The starting design is a 90-residue helical minibinder directed at a transposase family protein from Vibrio, possibly a single domain of it. All structures and binding effects here are computed rather than measured, and may be mistaken.

Target sequence: MPNNTFLSSFWEGFQIVKSYKTDSLISITLIPDTAAYCSCGQASDSIHDTQWRTLKDAMMLGIPVELFVQTRRIKCSNCGIKTESISWVTP

Starting design: DDIEEKIKSIFYILEQIASAMNKLPISPREKNSFGAALYILIEEFEEAEDDEDKEEVIEDILEIIKELRKFFDDEISELFQELLEKFAKS

The binder's first helix lies against the target's N-terminus and its helical residues Phe6 and Phe10. The second runs through the middle of the site, from target Asp57 past Trp11 to the strand carrying Ser19 and Lys21. The third covers the target's loop residues Met60 and Leu61. Each candidate is built on the baseline, the best design so far, and compared with it. Edits always refer to the binder.

## Candidate 1

With K8V+R29L+S33Y+I64L, predicted binding is sharply reduced. Leu29 loses arginine's hydrogen bond to the target's Lys56 backbone. Tyr33 takes over that bond, but binder Asn32 parts from target Asp57, suggesting that the ring disturbs its neighbours. The other edits leave their contacts much as before.

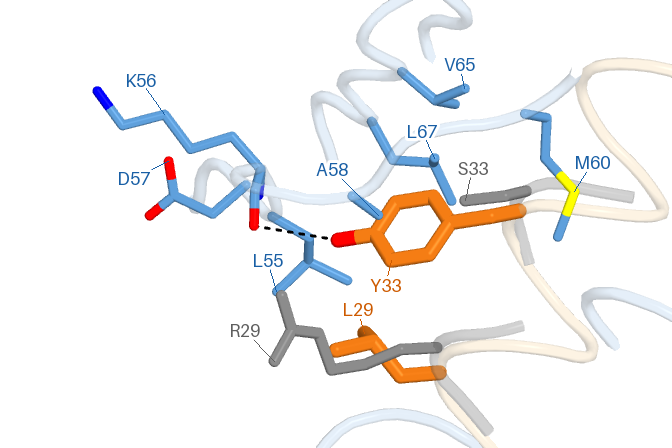
S33Y and R29L near target Lys56, Asp57 and Met60, with old side chains gray, new ones orange and target residues blue. The close-ups each come from a single predicted structure, whose polar contacts are dashed; only those that persist from model to model count as bonds in the text.

## Candidate 2

Predicted affinity increases with R29H+I40V. His29 hydrogen-bonds to target Asp57 instead of the Lys56 backbone, while the shorter Val40 stays against target Lys21 and reaches Ile26. Either the new polar pairing or a better fit to the strands could be responsible. Both edits enter the baseline.

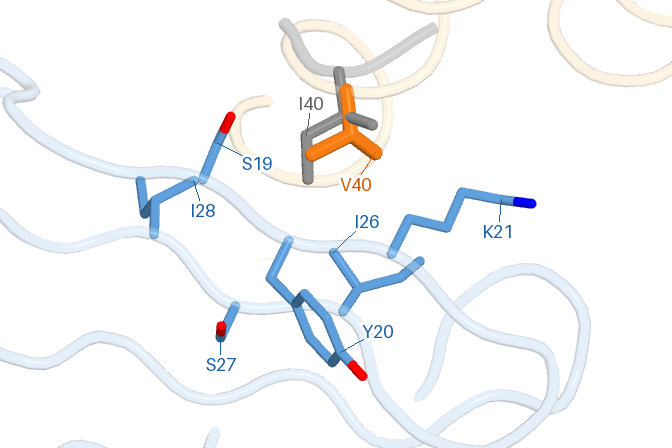
I40V beside target Ser19, Tyr20, Lys21 and Ile26.

## Candidate 3

K31R+F34L+A37Q+E43K sends computed binding far down. Arg31 settles against target Phe10, Lys43 keeps the bond to target Ser19, and Gln37 reaches target Ile26 and Leu61. However, positions 34 and 37 leave target Met60, and binder Asn32 loses target Asp57. A long polar side chain may fit poorly where alanine sat.

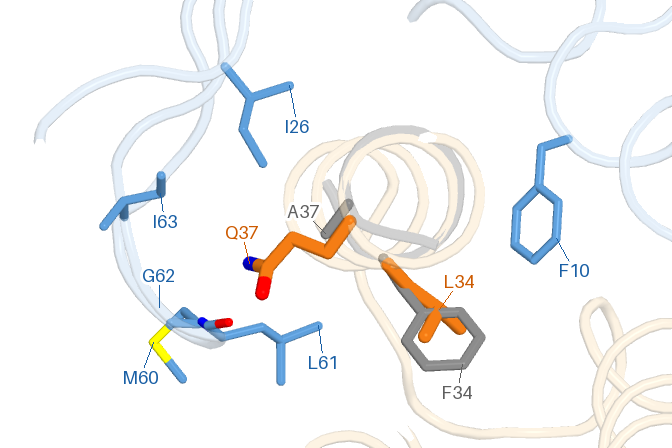
A37Q and F34L among target Phe10, Ile26, Met60 and Leu61.

## Candidate 4

For F11I+Y39F, predicted affinity decreases. Binder Phe11 spans the target's first four residues and Phe6, whereas isoleucine holds only Pro2. Phe39 retains tyrosine's contacts and adds target Leu7. The cost could lie in thinner N-terminal coverage, the missing hydroxyl, or both.

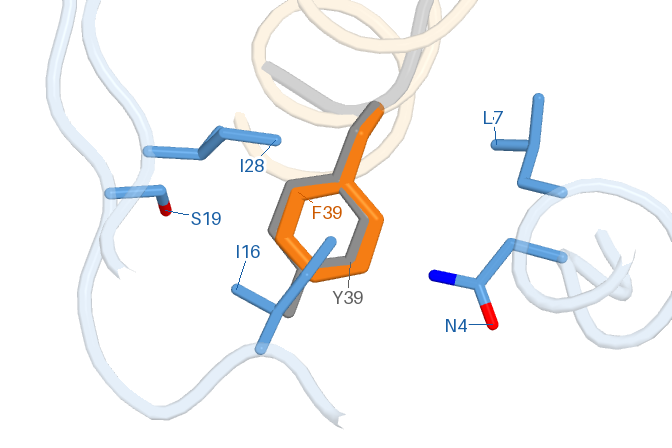
Y39F beside target Leu7, Ile16 and Ser19.

## Candidate 5

E15D+S33V+A36V+L41F greatly reduces predicted binding. The binder cannot be placed reliably, so its new contacts are unknown. In the baseline, Ser33 sits against target Ala58 and Val65, and Ala36 against target Ile28. Branched valines may crowd these spots, and they also favor helices less than alanine does.

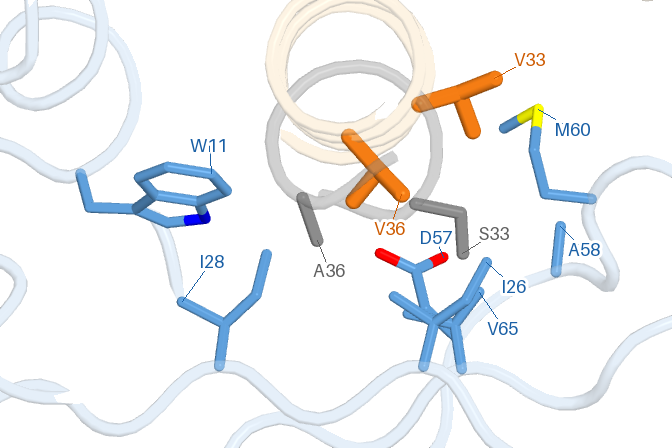
A36V and S33V with target Ile28, Ala58 and Val65.

## Candidate 6

Computed binding goes down with K8L+F11L. Position 8 loses only a glancing contact. Leu11 keeps target Pro2 and Phe6 but gives up Met1, Asn3 and Asn4, and binder Leu38 separates from the target helix. Leucine seems an incomplete substitute for the broad ring in this setting.

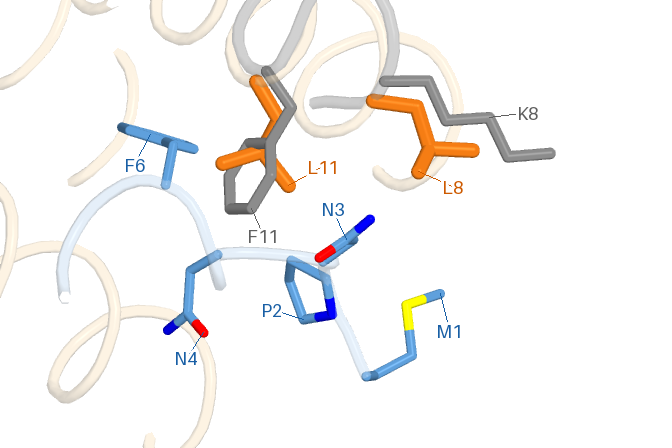
F11L and K8L near target Met1, Pro2 and Phe6.

## Candidate 7

With S33V+E67V, predicted affinity decreases steeply. Ser33 and Glu67 hydrogen-bond to the target backbone at Ala58 and Leu61, respectively, which valine side chains cannot do. The bond from binder Asn32 to target Asp57 also disappears. Val33's added contact with target Met60 apparently cannot make up for these losses.

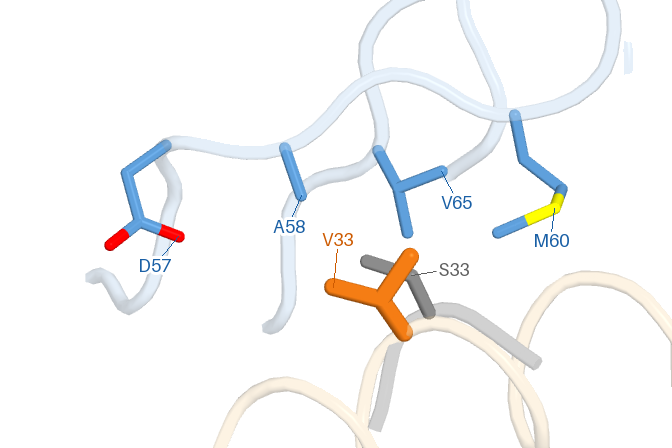
S33V beside target Asp57, Ala58, Met60 and Val65.

## Candidate 8

E43N+D60S leaves predicted binding essentially unchanged. Asn43 drops glutamate's hydrogen bond to target Ser19, and Ser60 only grazes target Leu61, where aspartate rested. Neither interaction appears essential. The baseline stays as it is.

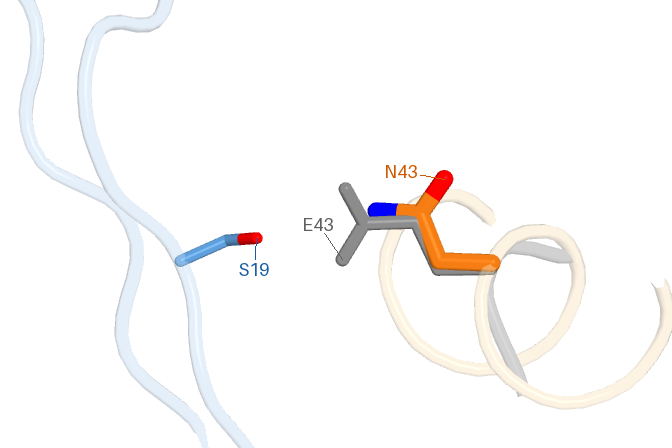
E43N next to target Ser19.

## Candidate 9

Predicted affinity holds about level with F11I+H29K, and neither edit is kept. Ile11 again surrenders most of the ring's contacts, while Lys29 touches target Asp57 without histidine's hydrogen bond. The contacts do not explain this tolerance, which cautions against treating binder Phe11 as indispensable.

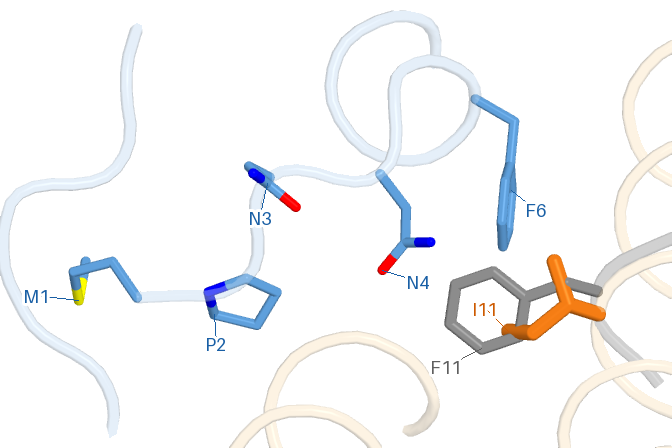
F11I facing target Met1 through Asn4 and Phe6.

## Candidate 10

After A18R+N32F+A36E+E46L, computed binding goes down drastically. No dependable bound arrangement emerges. Phe32 cannot reproduce asparagine's hydrogen bonds to target Trp11 and Asp57, while Arg18 and Glu36 put large charged groups where alanines met target Phe6 and Ile28. Any of these could disrupt the interface.

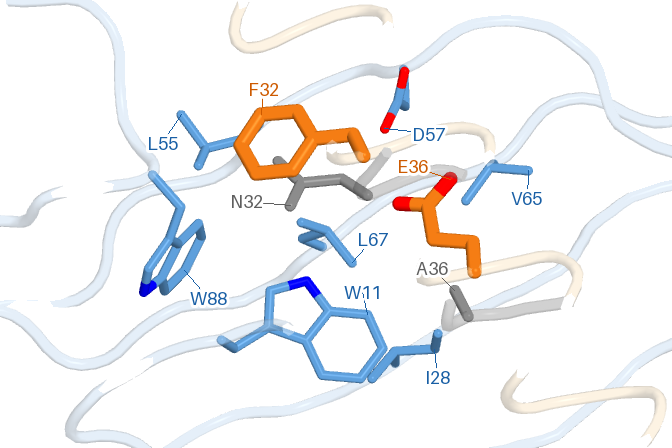
N32F and A36E with target Trp11, Ile28, Asp57 and Trp88.

## Candidate 11

With P28Q+S33G+G35A+L38A, predicted binding is improved. Gln28 rests against target Trp88, and Ala35 adds a methyl group against target Phe10 and Trp11, firming up previously faint contacts. Ala38 keeps target Leu7 but releases Phe6.

Gly33 gives up serine's hydrogen bond to target Ala58, yet the backbone of binder His29 now bonds to that residue's backbone. Removing a side chain may let the helix approach more closely, although no edit can be credited alone. All four join the baseline.

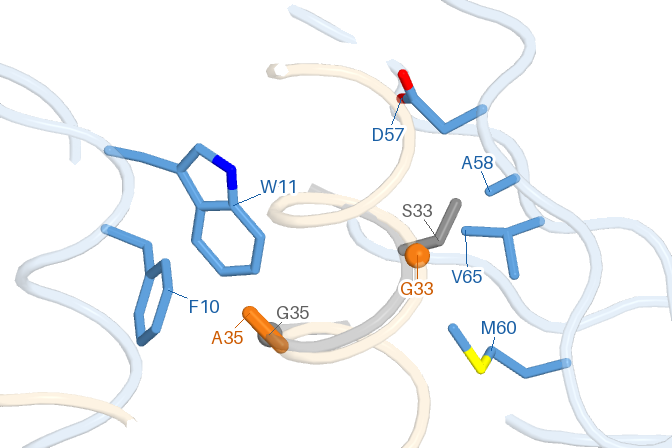
S33G and G35A near target Phe10, Trp11, Asp57 and Ala58.

## Candidate 12

A37L+E44D brings a large decrease in predicted affinity. Leu37 extends beyond target Met60 to Ile26 and Leu61, but binder Leu41 and Asp60 lose their hold on that same Leu61. The shorter Asp44 forfeits glutamate's salt bridge to target Lys21. Crowding and the broken charge pair are both plausible causes.

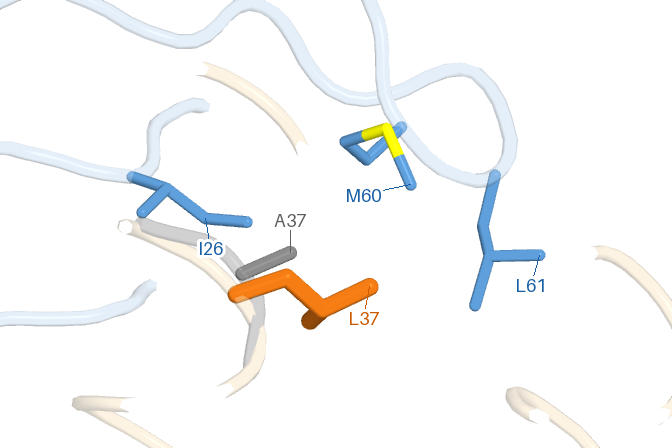
A37L among target Ile26, Met60 and Leu61.

## Candidate 13

Computed binding is about the same with E4D+A18V, so the baseline stands. Position 4 loses only a marginal contact with target Met1. Val18 meets target Phe6 and Phe10 just as alanine does, suggesting room for a slightly larger nonpolar group but no reward for it.

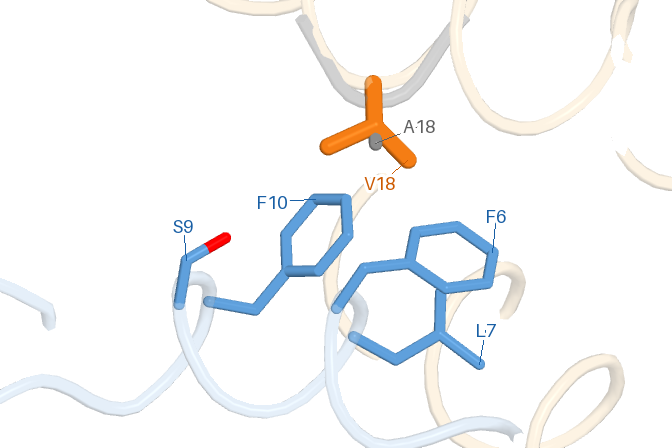
A18V against target Phe6 and Phe10.

## Candidate 14

L14W+E46Y reduces predicted binding. Trp14 touches target Phe6 as leucine did, and Tyr46 gains target Met1. Meanwhile, binder Glu15 loses target Phe6 and binder Leu41 loses target Leu61. The larger rings may displace more useful packing than they add.

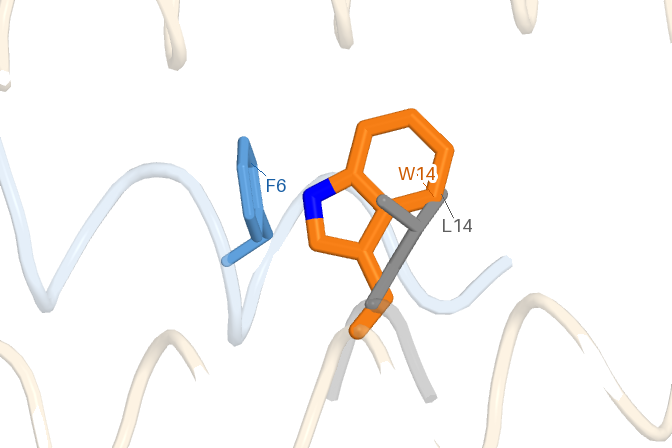
L14W beside target Phe6.

## Candidate 15

With E4D+H29K, predicted affinity is effectively unchanged, and the edits are not retained. Asp4 is away from the target. Lys29 trades histidine's hydrogen bond to target Asp57 for one to the Lys56 backbone and preserves the backbone bond to target Ala58. This loop seems to accept either polar partner.

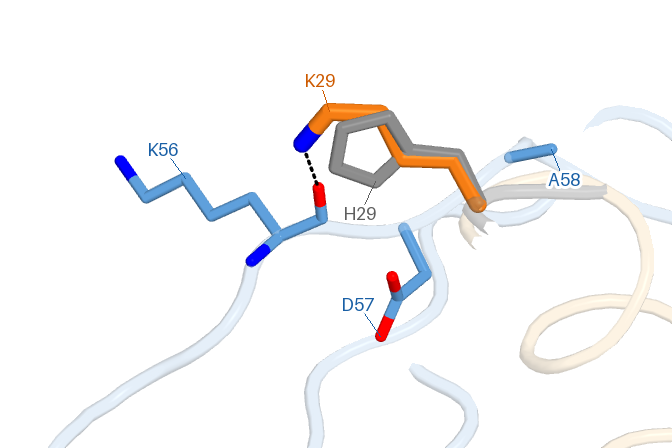
H29K near target Lys56, Asp57 and Ala58.

## Candidate 16

A18V+I64L makes no clear difference to computed binding and is not carried forward. Val18 again matches alanine's contacts. Leu64 keeps target Met60 but lets go of Leu61, as do binder Leu41, Asp60 and Glu63. Binder Glu67 gains packing there, which may compensate.

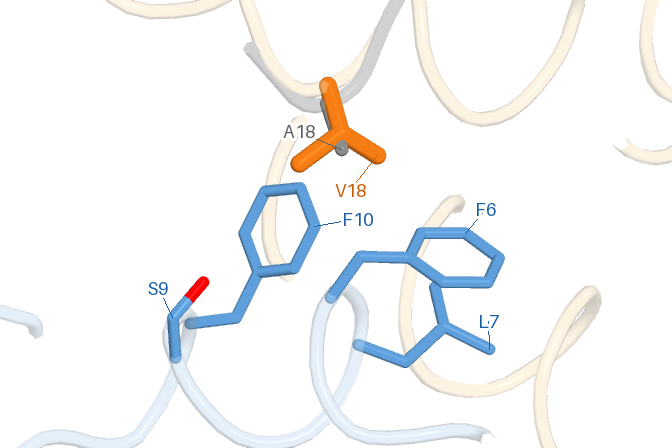
A18V with target Phe6, Leu7, Ser9 and Phe10.

## Candidate 17

Predicted binding is roughly unchanged by E43D+F45E, and the baseline remains. Asp43 hydrogen-bonds to target Asn4 in place of Ser19, while Glu45 abandons phenylalanine's contact with target Met1. This edge of the interface appears adaptable.

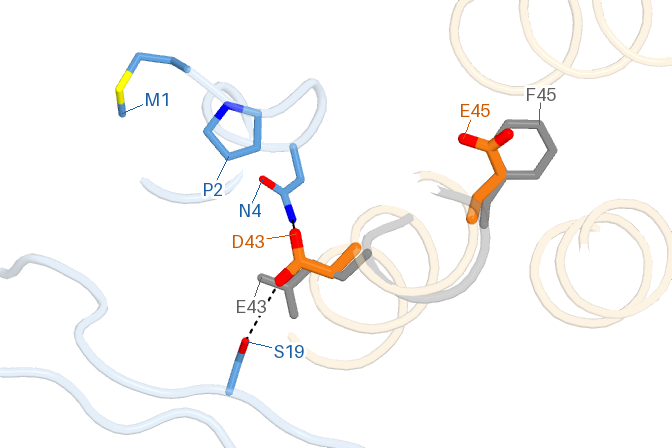
E43D and F45E near target Met1, Asn4 and Ser19.

## The resulting design

Candidate 11 is the best overall, carrying P28Q+R29H+S33G+G35A+L38A+I40V. Its predicted binding is greatly improved over the start, and its interface is modelled with confidence.

Final sequence: DDIEEKIKSIFYILEQIASAMNKLPISQHEKNGFAAAAYVLIEEFEEAEDDEDKEEVIEDILEIIKELRKFFDDEISELFQELLEKFAKS

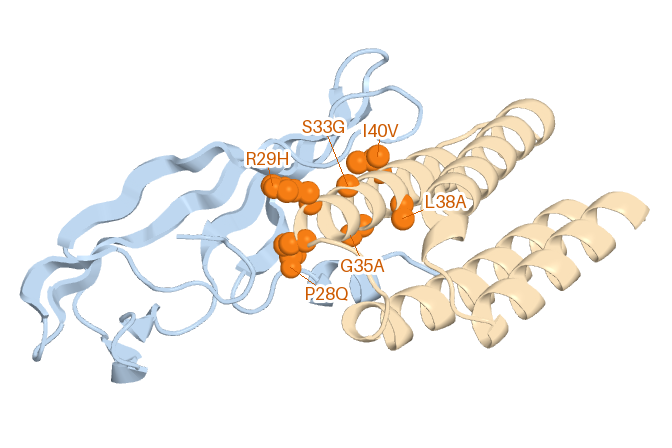
The whole final complex, with the target pale blue, the binder pale orange and side chains that differ from the start as orange spheres.

The predictions favor a second helix with small residues where it lies closest to the target: glycine at 33 and alanines at 35 through 38, facing target Leu7, Phe10, Trp11, Ile28 and Met60. Polar anchors flank this patch. Binder Asn32 bonds to target Trp11 and Asp57, and each candidate seen to lose the Asp57 bond has much weaker predicted binding. Histidine or lysine at 29 suits the same target loop, and binder Glu44 reaches target Lys21.

Nonpolar packing completes the fit. Binder Phe11, Leu14 and alanine or valine at 18 cover target Phe6, while binder Tyr39 and Val40 lie on the strands. Binder Ile64 meets target Met60 and Leu61, with binder Glu67 bonding to the backbone there. Positions 4, 43, 45 and 60 appear more forgiving.

Because edits always come in groups, these preferences are inferences. The predictions argue against adding bulk at 33, 36 or 37, replacing polar anchors with hydrophobic residues, and enlarging a side chain at the expense of its neighbours' contacts.